Engineer: The target is a gamma-glutamylcyclotransferase family protein from an Opitutae bacterium.

Target sequence: MTEDKYPAKVFVYGTLKRGGSNHDVMVRAGGKFLCEAKSVELRKLIVTHLPFLCDGHAPNGYQVEGEIFEIPDEHGLDKIDTLEGNGSFYQRRLDYFIELDAPNEHTAWVYYIIREMDGEPRKSF

Starting minibinder: SPSGLSSAEVEEEKKHIERKLRDMAATLKFIAQFSDEEKEKIKDFISALKENYGELLEEYNELSQ

In silico complex, binder last:
Amino acid sequence: MTEDKYPAKVFVYGTLKRGGSNHDVMVRAGGKFLCEAKSVELRKLIVTHLPFLCDGHAPNGYQVEGEIFEIPDEHGLDKIDTLEGNGSFYQRRLDYFIELDAPNEHTAWVYYIIREMDGEPRKSF
Amino acid sequence: SPSGLSSAEVEEEKKHIERKLRDMAATLKFIAQFSDEEKEKIKDFISALKENYGELLEEYNELSQ
Repeated sequence: MTEDKYPAKVFVYGTLKRGGSNHDVMVRAGGKFLCEAKSVELRKLIVTHLPFLCDGHAPNGYQVEGEIFEIPDEHGLDKIDTLEGNGSFYQRRLDYFIELDAPNEHTAWVYYIIREMDGEPRKSF
Repeated sequence: SPSGLSSAEVEEEKKHIERKLRDMAATLKFIAQFSDEEKEKIKDFISALKENYGELLEEYNELSQ
């Protein structure tokens, strides 16, 4: 798999979205809104006060909806990684997304919770 | 936060901080269910989250004075 280093695409489904409580962190990271999108694969999104996206195919899940931002450099991505606890609390992985309003596909980073999560899957946060 | 904010700007900033504090508290509550082994693996994240919570709460309290 070939990937561009920067700008890096990041798909967000929770508090980093426009209007979310941590969208200011996305702005400080230099993130530029690209599009609304959904996962190509069916994924399990469990929502409490906070959203948790599980990795792996989820036949009873959804094409989870969110937003893609472009992050200009490593310093910006490190800010997002720090917020999400990448490598510990969450794990960042590449995945495939399709725009909600266009046939365009994107490869983007997304943060998964690496725990079994119980609950009813949802399409969005 | 900068001195000289209007009353509306102060109130908006306080609401923004309140949302962040609630989200941090929810994250800590979720982590509280983890095993001791799992908590040890993420202990630096937990420590940073608690420190950031305290700093943000202090900022909130300063805006409230």

Every structure and binding effect described here comes from computation, not experiment.

What does D23S/F30I/I42L/F45L do to the binder?

Analyst: D23 hydrogen-bonds to target S21 and H49, F30 nestles among target F52, F89, R115 and M117, and I42 and F45 cover target G85, S88 and F89. The modelled interface deteriorates sharply, leaving no reliable pose. Removing two aromatic rings and the hydrogen bonds probably costs too much.

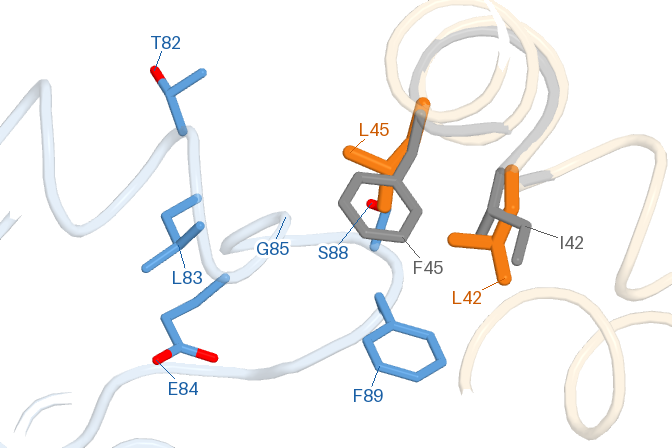
F45L and I42L overlaid on the starting pose, with old side chains gray, new ones orange, and target residues including G85, S88 and F89 blue. Each close-up shows one of several predicted models, with close polar atoms joined by dashes; only those that persist from model to model count as bonds in the text.

Engineer: And R22K/F30I/F34W/F45L?

Analyst: R22 grazes target H49, and all three phenylalanines touch target F89. This is expected to be a much weaker binder. Its placement is uncertain, perhaps because the aromatic cluster is disrupted.

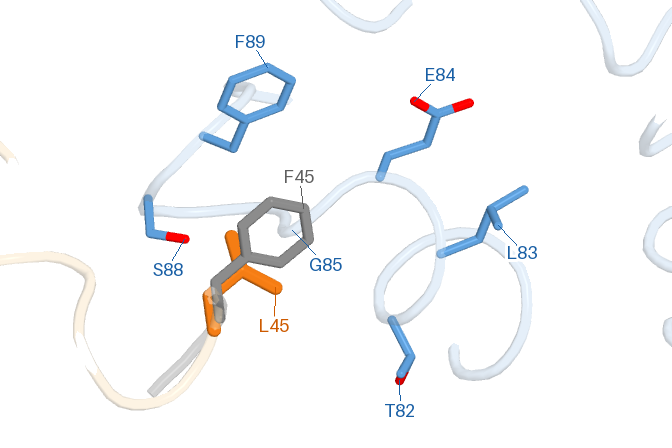
F45L overlaid near target G85 and F89.

Engineer: What about D23N/A26D/I42L/A48F?

Analyst: D23 bonds to target S21 and H49, A26 rests against target H49 and L50, I42 meets target S88, and A48 has no steady partner. The modelled interface improves, making this design the parent for further swaps. N23 loses those bonds and D26 keeps alanine's neighbours, but L42 adds target F89 and F48 reaches target T82 and L83. The wider hydrophobic coverage plausibly outweighs the loss.

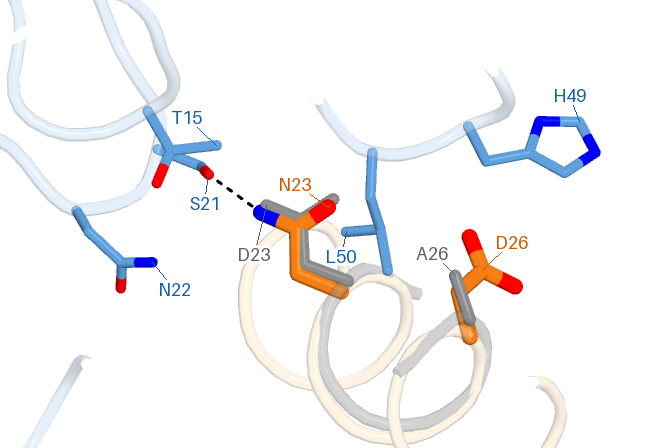
D23N and A26D beside target S21, N22, H49 and L50.

Engineer: How does K20E/T27V/F34Y/K41L fare?

Analyst: K20 hydrogen-bonds to target N22 and forms a salt bridge with target D24. T27 and F34 touch target F89, while K41 brushes target S88. The swaps are predicted to be very harmful. No dependable pose emerges, possibly because E20 repels target D24.

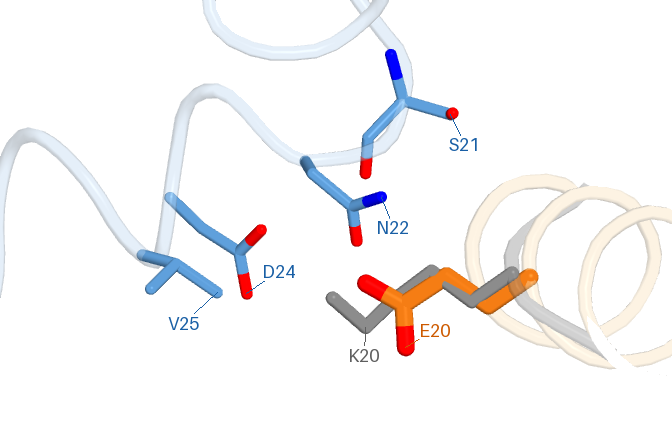
K20E overlaid near target N22 and D24.

Engineer: And I31H/L42A?

Analyst: Both old residues lean on target F89, and L42 also on target S88. The pair is expected to hurt badly. Docking is uncertain, and a polar histidine and small alanine likely cover that ring poorly.

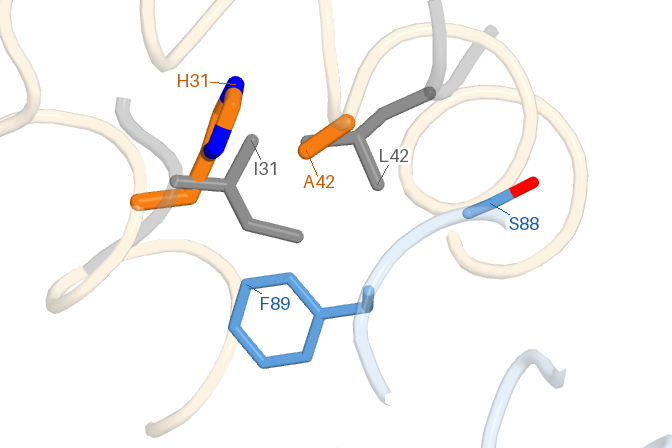
L42A and I31H beside target S88 and F89.

Engineer: What happens with H16E/F30V?

Analyst: H16 lies against target D24, and F30 spans target F52, F89, R115 and M117. The modelled interface deteriorates greatly. V30 reaches only target F52, E16 disengages, and binder K20 and F48 lose target N22 and L83, respectively. Valine seems too short, and glutamate ill suited to an acidic neighbour.

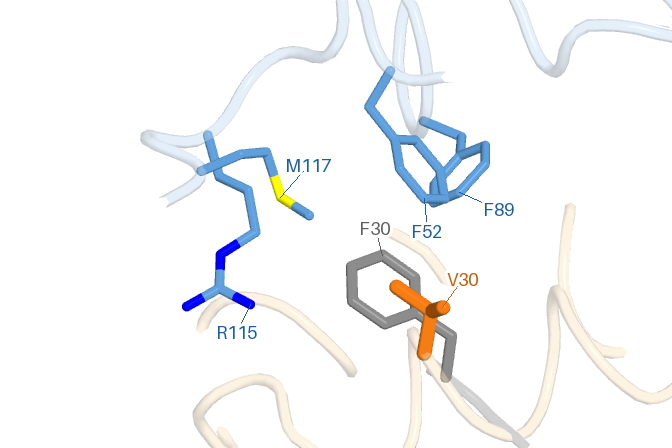
F30V among target F52, F89, R115 and M117.

Engineer: And F34L/F45Y?

Analyst: F34, in the binder's loop, touches target F89 and R115. F45, on its second helix, lies against target E84, G85 and F89. This is expected to be a stronger binder and becomes the parent. L34 keeps only target R115, while Y45 retains the ring's packing and hydrogen-bonds to the backbone of target L83. Binder R19 and N23 also gain bonds to target G19 and N22, respectively. The added hydroxyl may explain the gain, though neither swap is tested alone.

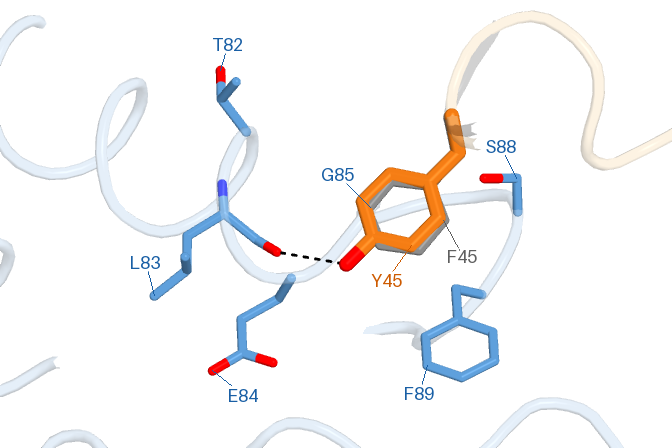
F45Y beside target L83, E84, G85 and F89.

Engineer: What does R19L/K20Q/D26N/F30M do?

Analyst: R19 bonds to the backbone of target G19, K20 pairs with target D24, D26 meets target H49 and L50, and F30 occupies the patch around target F52. The set is predicted to be highly harmful. No convincing pose remains, perhaps because two positive charges and a ring vanish together.

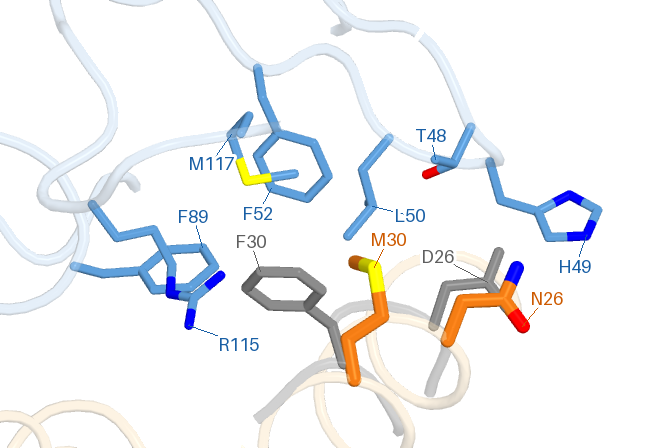
F30M and D26N overlaid near target H49, L50, F52 and F89.

Engineer: And H16E/K20Q/F30W/Y45L?

Analyst: H16 and K20 hold target D24, while F30 and Y45 both touch target F89. A far weaker binder is expected. Its position is unresolved, but lost pairing with the acid and ill-fitting hydrophobic side chains could both contribute.

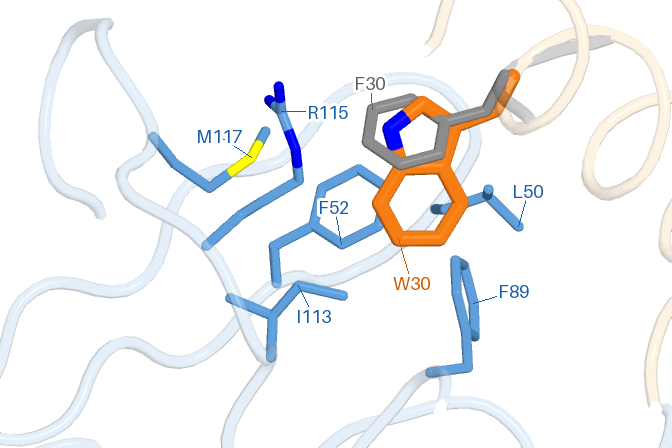
F30W overlaid near target F52, F89, R115 and M117.

Engineer: What about D26R/L42I?

Analyst: D26 sits against target H49 and L50, and L42 against target S88 and F89. The modelled interface deteriorates severely, with no trustworthy placement. Arginine may be too bulky, and isoleucine may miss target F89, as it does in the starting design.

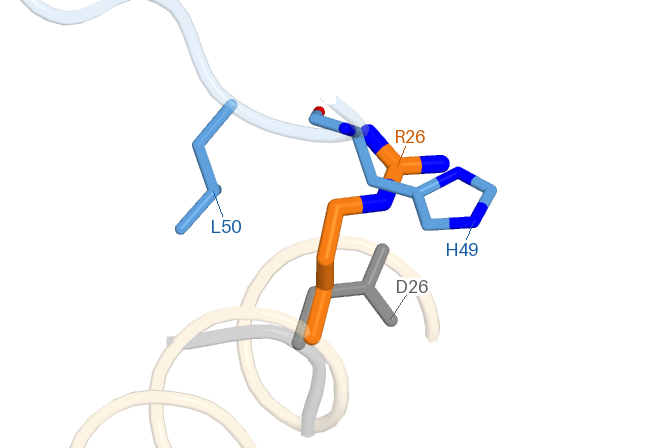
D26R overlaid near target H49 and L50.

Engineer: And R19E/L34I?

Analyst: R19 bonds to target G19 and rests on target S21, while L34 touches target R115. These swaps are expected to hurt. I34 keeps that contact, but E19 merely grazes target S21. The likely cost is that glutamate cannot donate a hydrogen bond to the backbone.

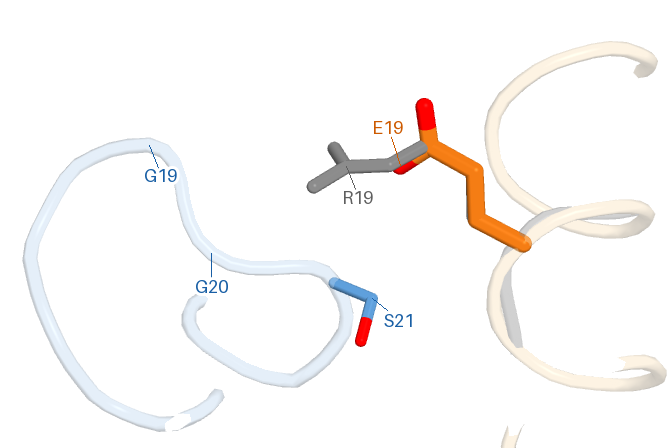
R19E beside target G19, G20 and S21.

Engineer: How does R19G/K20R/E38A/F48Q fare?

Analyst: R19 and K20 hold target G19, N22 and D24, E38 forms a salt bridge with target R115, and F48 covers target T82 and L83. The combination is predicted to be very harmful. The design cannot be placed reliably, probably because several separate anchors change at once.

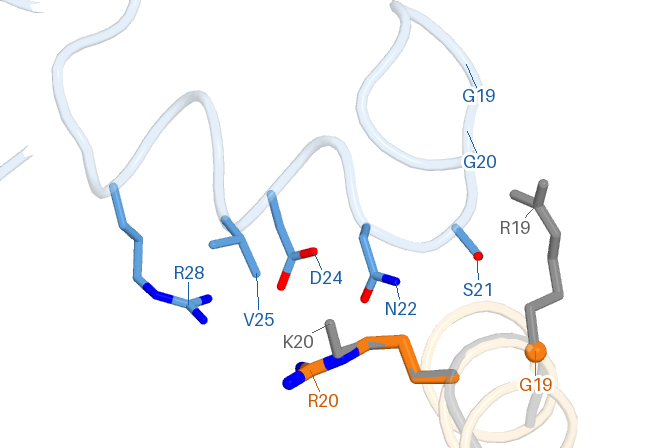
K20R and R19G overlaid near target G19, N22 and D24.

Engineer: And R19L/K20I/E38K/Y45W?

Analyst: In order, the old residues make polar contacts with target G19, D24, R115 and L83. The modelled interface deteriorates steeply and the pose is unclear. Leucine and isoleucine side chains cannot hydrogen-bond, and K38 may repel target R115.

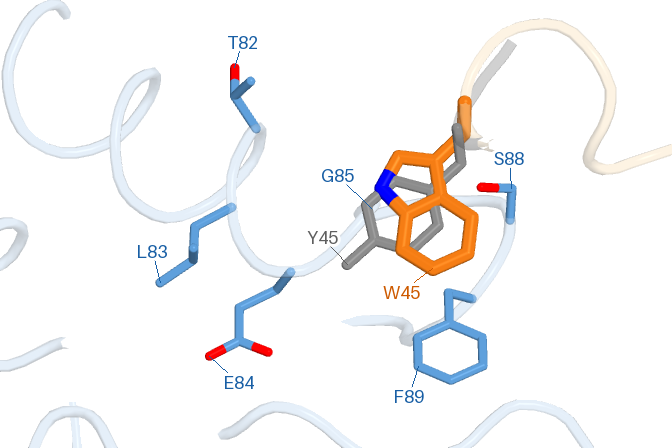
Y45W overlaid near target L83, E84 and F89.

Engineer: What happens with H16T/R19Y/F30Y/L42A?

Analyst: H16 bonds to target D24 and R19 to target G19, while F30 and L42 share target F89. This is expected to be a much weaker binder, without a settled pose. L42A again removes hydrophobic bulk, though any of these swaps could contribute.

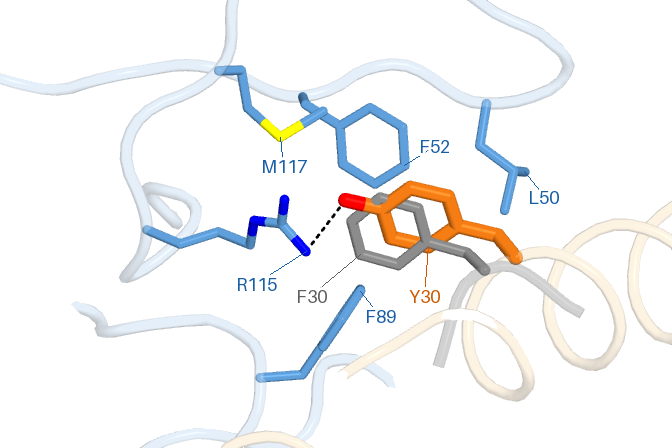
F30Y among target F52, F89, R115 and M117.

Engineer: And D26G/I31R/L34K/L42M?

Analyst: D26 touches target H49 and L50, I31 and L42 meet target F89, and L34 lies along target R115. The swaps are expected to hurt greatly. No firm pose results, plausibly because positive charges land by a hydrophobic patch and an arginine, while glycine loosens the first helix.

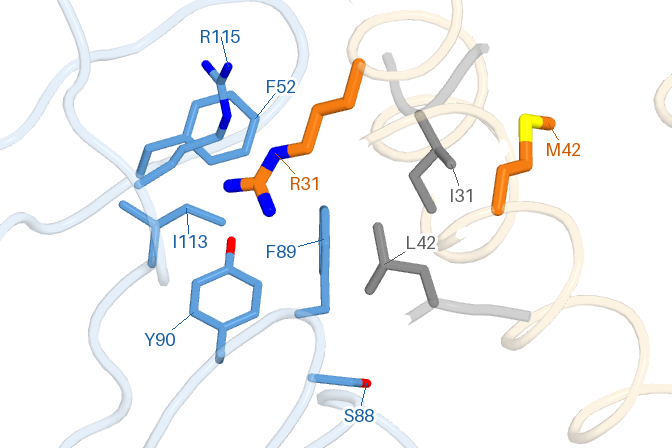
L42M and I31R overlaid near target S88, F89 and R115.

Engineer: What about S6T/N23D/L42P/N52D?

Analyst: Binder S6 and N52 have no lasting target contacts, N23 bonds to target N22, and L42 covers target S88 and F89. The set is predicted to be strongly harmful. D23 bonds to target S21 and touches target L50, and binder K41 gains target S88, but P42 loses target F89. Proline distorting the second helix is the likeliest cause.

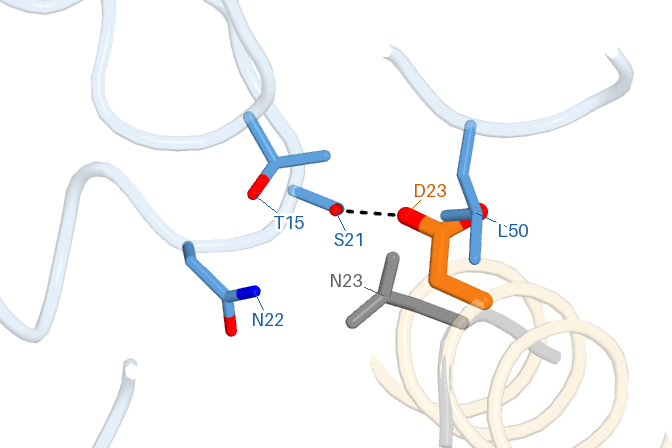
N23D beside target S21, N22 and L50.

Engineer: And F30Y/Y45W?

Analyst: F30 sits among target F52, F89, R115 and M117, and Y45 bonds to target L83. The modelled interface deteriorates drastically, with no credible pose. Being aromatic is apparently not enough: Y30 may bury a hydroxyl, and W45 is bulkier and lacks tyrosine's bonding group.

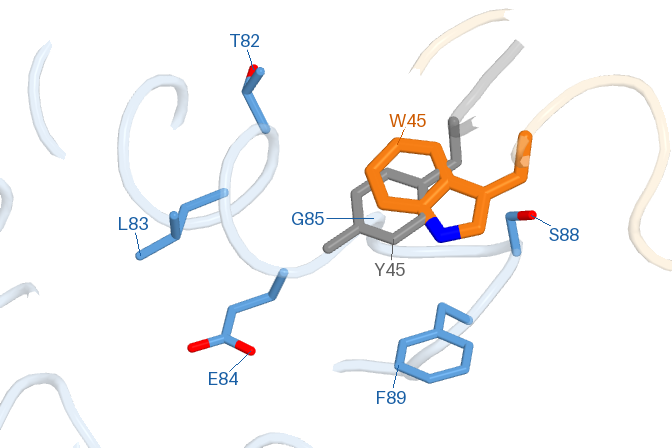
Y45W beside target L83, E84, G85 and F89.

Engineer: Which design comes out best?

Analyst: The one carrying D23N/A26D/F34L/I42L/F45Y/A48F, predicted to bind far better than the start, with a confidently modelled interface.

Its sequence: SPSGLSSAEVEEEKKHIERKLRNMADTLKFIAQLSDEEKEKLKDYISFLKENYGELLEEYNELSQ

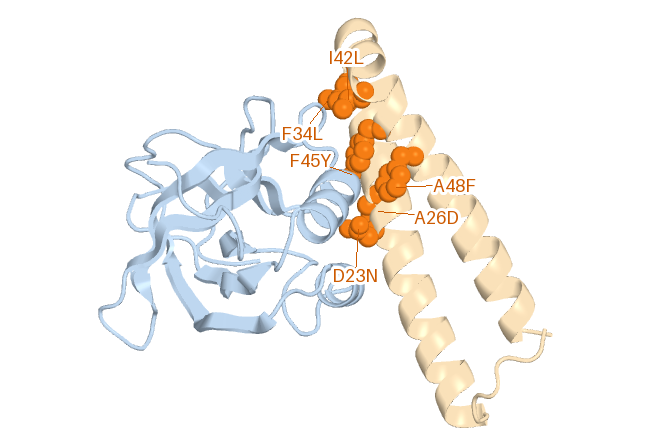
The final complex, with the target pale blue, the binder pale orange and side chains changed from the start as orange spheres.

Engineer: What does this target want from a binder?

Analyst: The predictions favor hydrophobic packing around target F89, supplied by binder T27, F30, I31, L42 and Y45. They prefer phenylalanine at 30, leucine at 42, and tyrosine at 45, where it can also bond to the backbone of target L83. Binder F48 extends the coverage to target T82 and L83, and compact D26 fits against target H49 and L50.

Around that core, they favor complementary polar groups: binder H16 and positive K20 for target D24, N23 for target N22, and a donor such as R19 for the backbone of target G19. Target R115 is met by acidic E38 and nonpolar L34.

They disfavor designs that replace binder F30, put acids at 16, 19 or 20, put polar residues at 31, remove the acid at 38, or place alanine or proline at 42. Because every swap comes with others, these preferences for individual positions remain inferences.